A nanobody against a Cro/C1-type helix-turn-helix domain

The target is a bacterial Cro/C1-type HTH DNA-binding domain-containing protein, possibly just one domain of it.

Target sequence: MNKLKLKSFMVLNCDTLETLSKALGITTVTLCYKMNEYKGSEFKQSEIASIKERYNLTPKEIEEIFFN

Starting nanobody: EVQLQASGGGLVQAGGSLRLSCAASGRTDSILLMAWFRQAPGKEREFVTAILWSGGRSSYTDSVKGRFTISRDNAKNTVYLEMNSLKPEDTAVYYCATYDFRSDGNPLSESEYDYWGQGTQVTVSS

Co-folded model of the target and the binder:
């Protein structure tokens, strides 16, 4: 996944690590681990779907953020 | 590395308009988002607006919505901030900024922006 692209969409939707992690039902630490792929951490399909809905992401934007 | 140059500031009466420019040079192909921050005397830098470098998306802090418009000229690697209906509280030094790939913190925080232009002064008199 591309951390800086996700963070760009966080700015474009006025999200912090705290507000996005709360929306996903995870901790800020877990969010950071997933964004950095720490020890192979990944976003779940449900979390990607939540981010897609929250930011109104297009299929191309989803691919660029999560499936690069 | 990216170099940023902000310009277009000045003195204007309340209700007036200004257009700021932020010209990017260097590795501009790595830019994902360009943001404007402002700093009033004695205050912290605060987020004002941002635009997705590829276009199509932007955001604004509540105090400038409907008055400020951010846009990008892809051919010139330049971002513009059109400021209309200016108020004395818009008086500040305005900075443009962008990320480096090394950032790990909250993306709305000034501490997460690695490349900054020199500021341009905007002064709005009543």
């Amino acid at each position: 996944m591309n951390k800086l692209k996700l963070k760009s969409f966080m700015v474009l939707n006025c999200d912090t690590l705290e507000t996005l992690s709360k929306a996903l039902g995870i901790t800020t630490v877990t969010l950071c681990y997933k964004m950095n792929e720490y020890k192979g951490s990944e976003f779940k399909q449900s979390e990607i779907a939540s981010i897609k809905e929250r930011y109104n992401l297009t299929p191309k934007e989803i691919e660029e953020i999560f499936f690069n | 590395e990216v170099q940023l140059q902000a310009s277009g500031g000045g003195l204007v009466q309340a209700g007036g308009s200004l257009r700021l420019s932020c010209a990017a040079s260097g590795r501009t192909d790595s830019i994902l988002l360009m943001a404007w921050f402002r700093q009033a005397p004695g205050k912290e830098r605060e987020f004002v607006t941002a635009i997705l470098w590829s276009g199509g998306r932007s955001s604004y802090t509540d105090s400038v919505k409907g008055r400020f418009t951010i846009s990008r000229d892809n051919a010139k690697n330049t971002v513009y901030l059109e400021m209309n209906s200016l108020k004395p509280e818009d008086t500040a030094v305005y900075y443009c900024a962008t990320y480096d790939f090394r950032s790990d913190g909250n993306p709305l925080s000034e501490s997460e922006y690695d490349y900054w232009g020199q500021g341009t002064q905007v002064t709005v008199s009543s």

Every structure and outcome here is a computed prediction, untested by experiment. Residues are numbered sequentially, without an antibody numbering scheme.

The starting binder sits mainly along the target helix running from Lys3 to Asn13. CDR1 and framework Phe47 lie against it, CDR2 covers target Leu12 and reaches Glu61, and CDR3 meets target Lys3, Lys7 and Val11. Each step makes swaps in the template, meaning the best binder so far.

Step 1. With L32I and E112G, predicted affinity slips. In CDR1, Leu32 rests against target Leu4 and Lys5, whereas Ile32 meets Leu4, Lys7, Ser8 and Val11 in a shifted pose. In CDR3, glycine cannot replace Glu112's salt bridge to target Lys7. Binder Ser59 also loses its hydrogen bond to the target's Val11 backbone. The template stays.

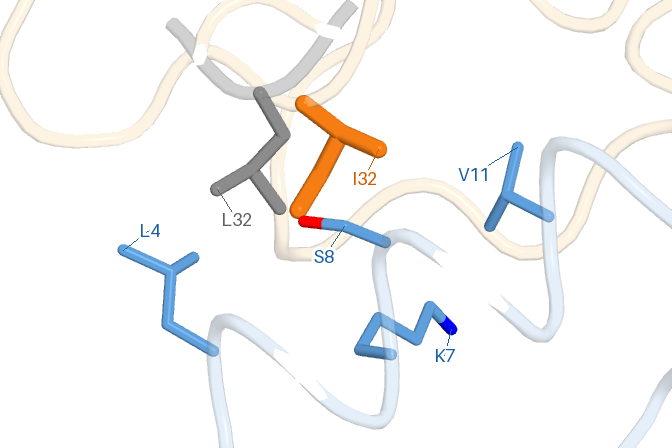
L32I, with the old binder laid onto the new pose: old side chain gray, new one orange, and target Leu4, Lys7, Ser8 and Val11 blue. Throughout, dashed lines are the polar contacts of just the one model drawn; the discussion ignores those that don't recur across predictions.

Step 2. Against the template, I51F and D104E are predicted to make a poorer binder. Ile51 in CDR2 only grazes target Leu12, while Asp104 in CDR3 forms a salt bridge with target Lys3. Glutamate keeps the charge and adds length, and phenylalanine adds bulk. The variant cannot be placed reliably, so the cause stays open.

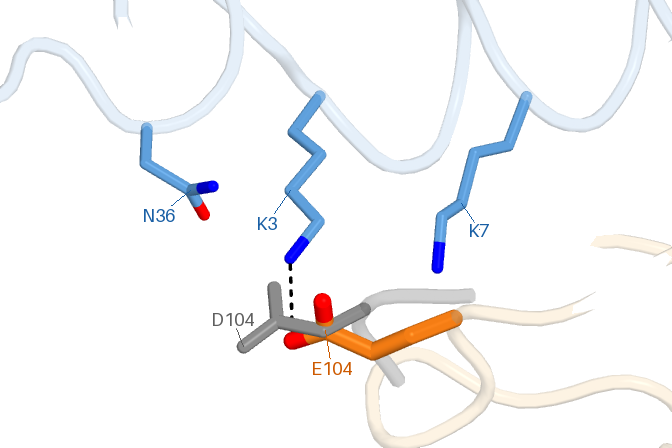
D104E beside target Lys3, Lys7 and Asn36.

Step 3. For the binder carrying Y99F and L108P, both in CDR3, predicted association is disfavored. Phe99 settles against target Lys7 and Val11, which tyrosine only brushes. Pro108, however, gives up leucine's contacts with target Val11 and Cys14, and binder Ser103 loses its backbone hydrogen bond to Lys7. Proline's restricted backbone may distort the loop.

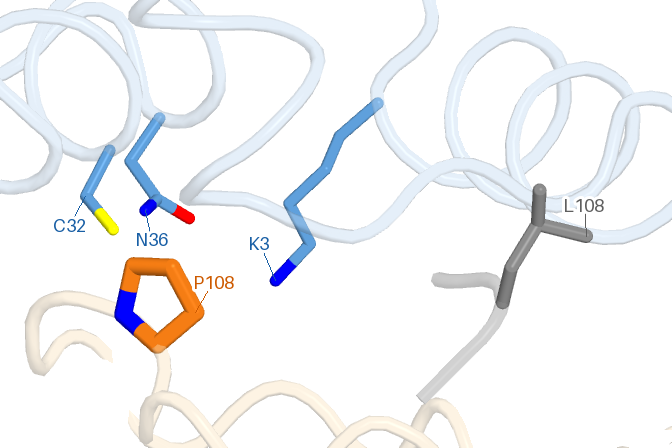
L108P, with the old binder laid onto the new pose and target Lys3, Cys32 and Asn36 drawn.

Step 4. The S103Q and G105I variant is expected to engage the target far less strongly. In the template, both CDR3 residues hydrogen-bond through their backbones to target Lys7, and Ser103 also to Lys3. No dependable pose emerges for the variant. Such a close approach may leave little room for larger side chains.

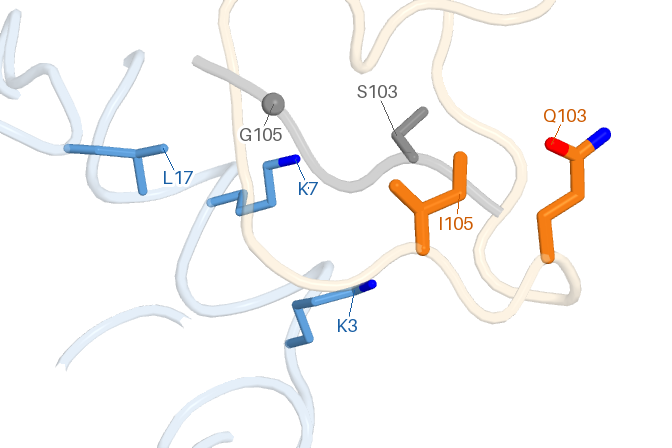
S103Q and G105I laid onto the earlier pose, near target Lys3, Lys7 and Leu17.

Step 5. For Y99H with E110D, the predicted verdict is a much improved binder. Neither CDR3 position does much directly: Tyr99 skims target Leu4, Lys7 and Val11, His99 skims Ser8, and neither acid at 110 makes a lasting contact. Nearby, binder Phe101 gains contacts with target Ser8 and Val11. The smaller histidine may let that ring settle, although neither swap is tested alone. Both enter the template.

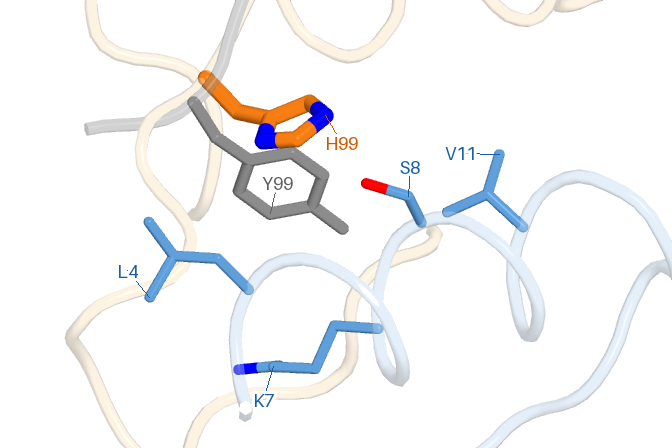
Y99H beside target Leu4, Lys7, Ser8 and Val11.

Step 6. With I51V and D104H, predicted affinity is greatly diminished. Val51, like isoleucine, hardly reaches target Leu12. Asp104 now both pairs with target Lys3 and hydrogen-bonds to Asn36, and histidine keeps only the hydrogen bond. Binder Phe101 also leaves target Val11. The lost charge is a plausible cause, though step 2 suggests that charge alone may not suffice.

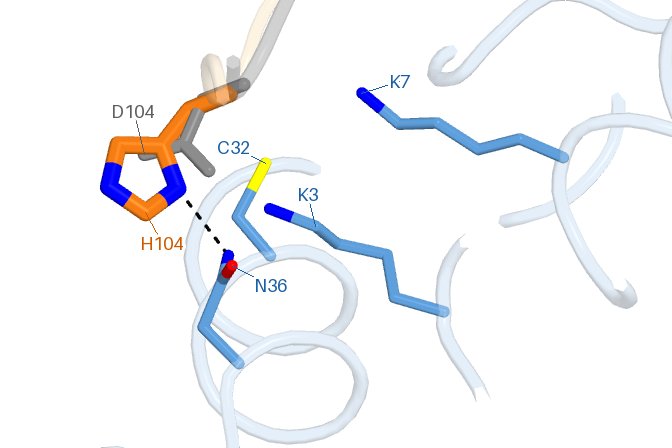
D104H among target Lys3, Lys7, Cys32 and Asn36.

Step 7. Where N106F and E112G are made, modelled affinity drops sharply. In CDR3, Asn106 lies against target Thr16, while phenylalanine meets Lys7, Leu17 and Met35 instead. Gly112 again forfeits the Lys7 salt bridge, and binder Phe47 and Ser59 let go of target Val11. The new hydrophobic contacts apparently cannot offset these losses.

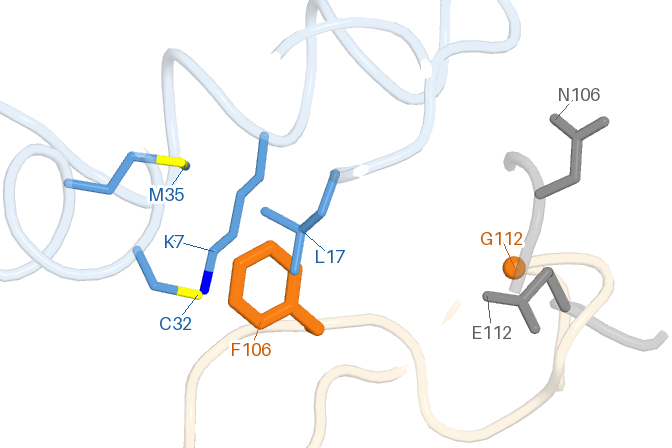
N106F and E112G, with the old binder laid onto the new pose, near target Lys7, Leu17, Cys32 and Met35.

Step 8. L108V and Y113W are predicted to leave a far poorer binder than the template. The shorter Val108 keeps target Val11 but loses Cys14. Trp113, also in CDR3, presses against Val11, which tyrosine scarcely reaches. Meanwhile binder Arg102 and Ser103 lose backbone hydrogen bonds to target Lys3, suggesting that the loop sits less well.

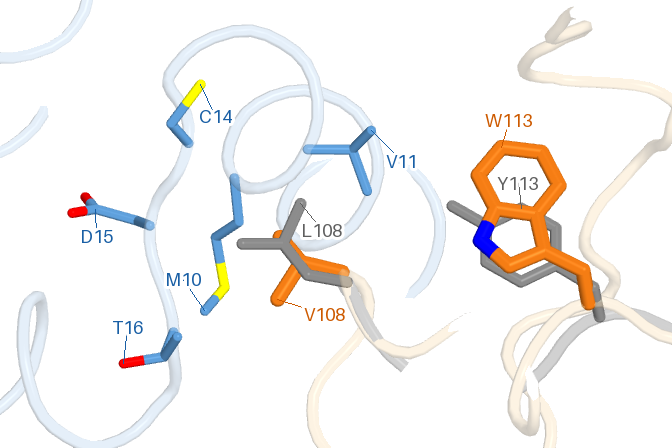
L108V and Y113W near target Met10, Val11, Cys14, Asp15 and Thr16.

Step 9. With R57Q and S59Y in CDR2, computed association is strongly disfavored. Arg57 lies across target Phe9 and Leu12, hydrogen-bonds to the backbones of Tyr55 and Asn56, and forms a salt bridge with Glu61. Ser59 bonds to the target's Val11 backbone and touches Leu12. The variant's placement is uncertain, but glutamine lacks arginine's charge and reach, and tyrosine may crowd serine's site.

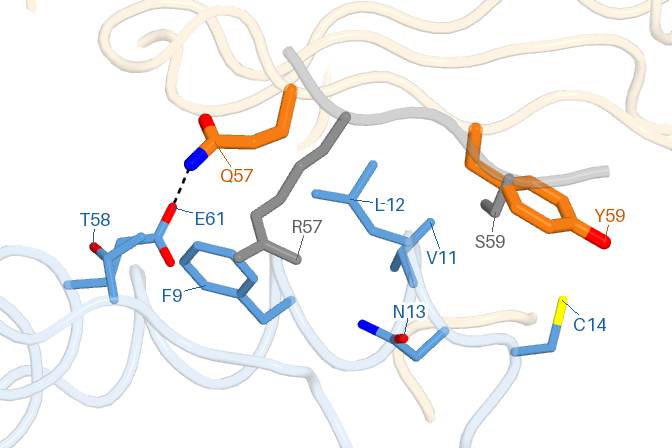
R57Q and S59Y near target Phe9, Val11, Leu12, Asn13, Cys14, Thr58 and Glu61.

Step 10. The A50I and D100T variant is predicted to bind far less strongly. In CDR2, Ile50 only grazes target Val11 and Leu12, as alanine does. In CDR3, Thr100 loses aspartate's faint contact with target Leu4. The pose shifts, taking binder Leu33 off Leu12, and Phe47 and Ser59 off Val11. These marginal positions may support their neighbors' placement.

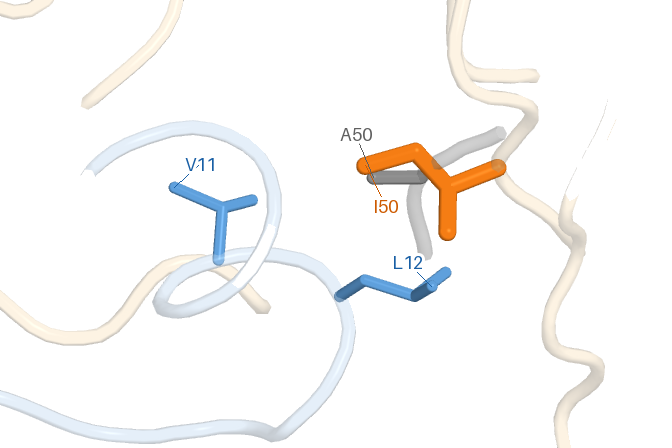
A50I beside target Val11 and Leu12.

Step 11. A50S with D100N gives a severely impaired binder in the prediction. These are milder swaps at the same peripheral positions, adding a hydroxyl and removing a charge, yet no trustworthy pose results. The faint original contacts do not explain so large a loss.

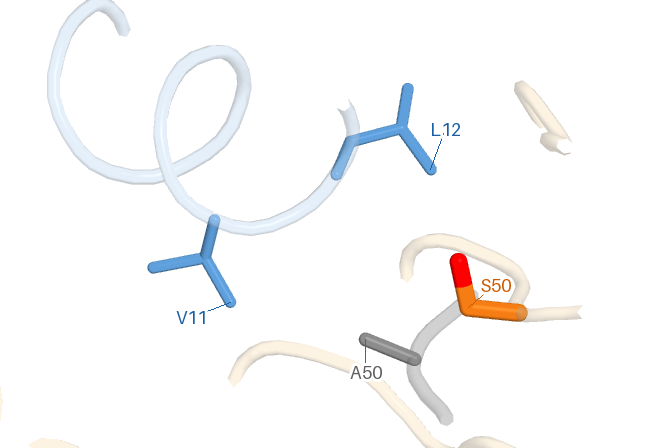
A50S beside target Val11 and Leu12.

Step 12. Under S59N and F101I, expected affinity falls far below the template's. Asn59 keeps serine's contacts and adds a hydrogen bond to the target's Leu12 backbone. Phe101 spans target Leu4, Lys7, Ser8 and Val11, but isoleucine merely brushes Lys3 and Leu4. Binder His99 picks up Leu4 and Lys7, apparently without making up for the ring.

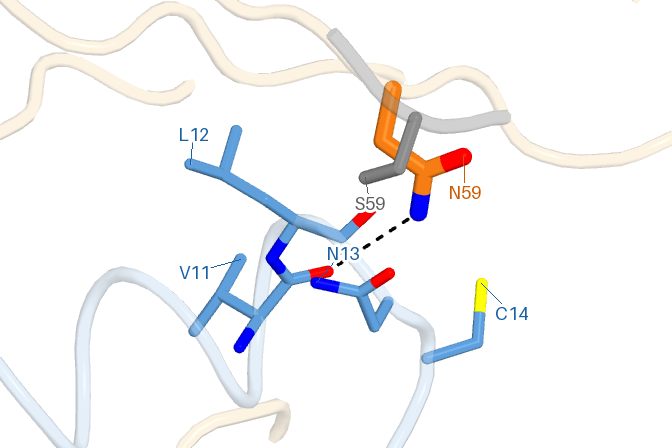
S59N beside target Val11, Leu12, Asn13 and Cys14.

Step 13. With S103L and Y113H, predicted affinity declines steeply. Leu103 loses serine's backbone hydrogen bonds to target Lys3 and Lys7, and only skims Lys3 and Leu17. His113 loses tyrosine's light touch on target Val11. The pose shifts, and binder Phe101 leaves Ser8 and Val11. As in step 4, extra bulk at 103 may be the difficulty.

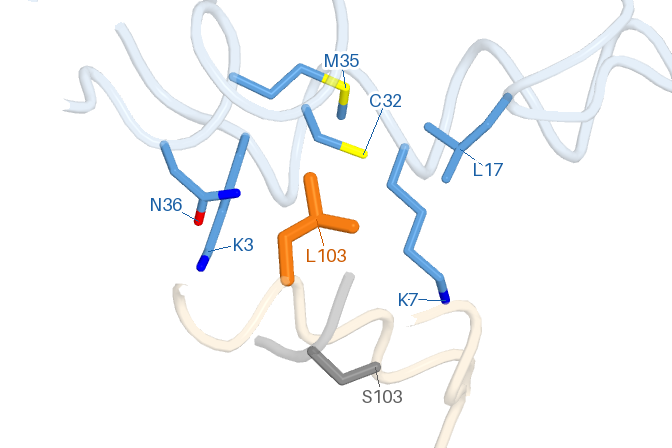
S103L amid target Lys3, Lys7, Leu17, Cys32, Met35 and Asn36.

Step 14. Against the template, F101I and L108F are expected to make a much poorer binder. Phe108 extends leucine's contacts to target Asp15 and Thr16, but Ile101 retains only Leu4. Binder Arg102 and Ser103 lose their backbone bonds to target Lys3. Both variants with Ile101 fare badly, which points to the aromatic ring without isolating it.

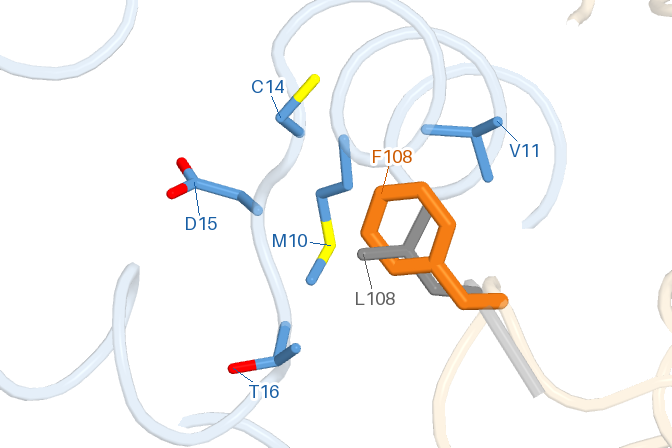
L108F beside target Met10, Val11, Cys14, Asp15 and Thr16.

Step 15. For the binder carrying I51N and L52R in CDR2, predicted association is favored over the template's. Asn51, like isoleucine, just grazes target Leu12. Arg52 keeps leucine's contact with Leu12 and adds salt bridges to target Glu61 and Glu64. Binder Leu32 gains target Ser8, while Leu33 loses Leu12. Arginine's long nonpolar stem and charged tip probably suit this hydrophobic patch bordered by acids, though the swap is not isolated. Both swaps enter the template.

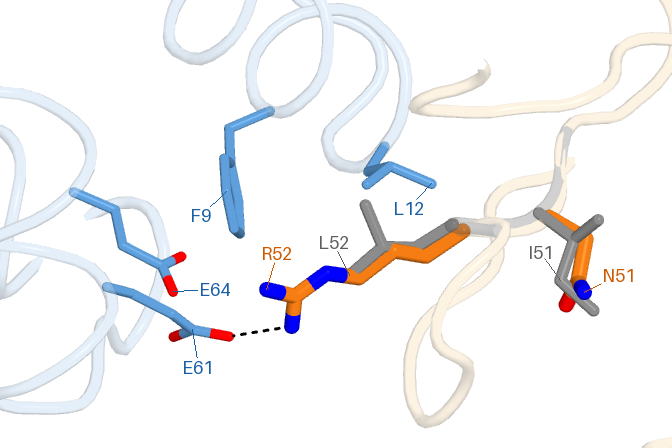
L52R and I51N near target Phe9, Leu12, Glu61 and Glu64.

Step 16. The S58D and S59R variant is predicted to engage the target far less strongly. In CDR2, Ser58 hardly meets target Leu12, while Ser59 touches it and bonds to the Val11 backbone. The variant finds no convincing pose. Arginine may be too large this close to the target's backbone, although the added acid could also contribute.

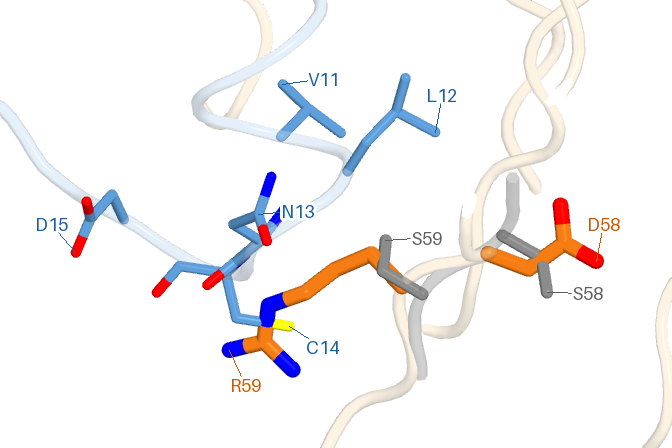
S59R and S58D laid onto the earlier pose, near target Val11, Leu12, Asn13, Cys14 and Asp15.

The best design is that of step 15, carrying I51N, L52R, Y99H and E110D. It is predicted to bind far better than the start, with a confidently modelled interface.

Final nanobody: EVQLQASGGGLVQAGGSLRLSCAASGRTDSILLMAWFRQAPGKEREFVTANRWSGGRSSYTDSVKGRFTISRDNAKNTVYLEMNSLKPEDTAVYYCATHDFRSDGNPLSDSEYDYWGQGTQVTVSS

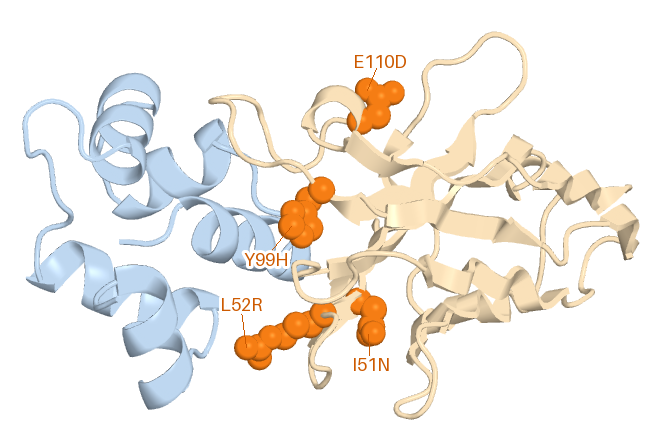
The final complex, target pale blue and binder pale orange, with side chains that differ from the start as orange spheres.

What does this target want from a binder? Since all swaps come in pairs, single-position preferences are inferences. The predictions favor hydrophobic cover for the target helix around Leu4, Val11 and Leu12, supplied by binder Leu32, Leu33, Phe47, Pro107, Leu108 and the ring of Phe101, with histidine nearby at 99. They also favor complementary charges on either side: binder Asp104 and Glu112 for target Lys3 and Lys7, and binder Arg52 and Arg57 for the acidic patch at Glu61 and Glu64.

Where hydrogen bonds involve a backbone, at binder Ser59, Ser103 and Gly105, the predictions favor small residues. They weigh against adding bulk there, removing the salt bridges, replacing Leu108, or altering Ala50 and Asp100 together. A new contact seems to help only when the existing network largely survives.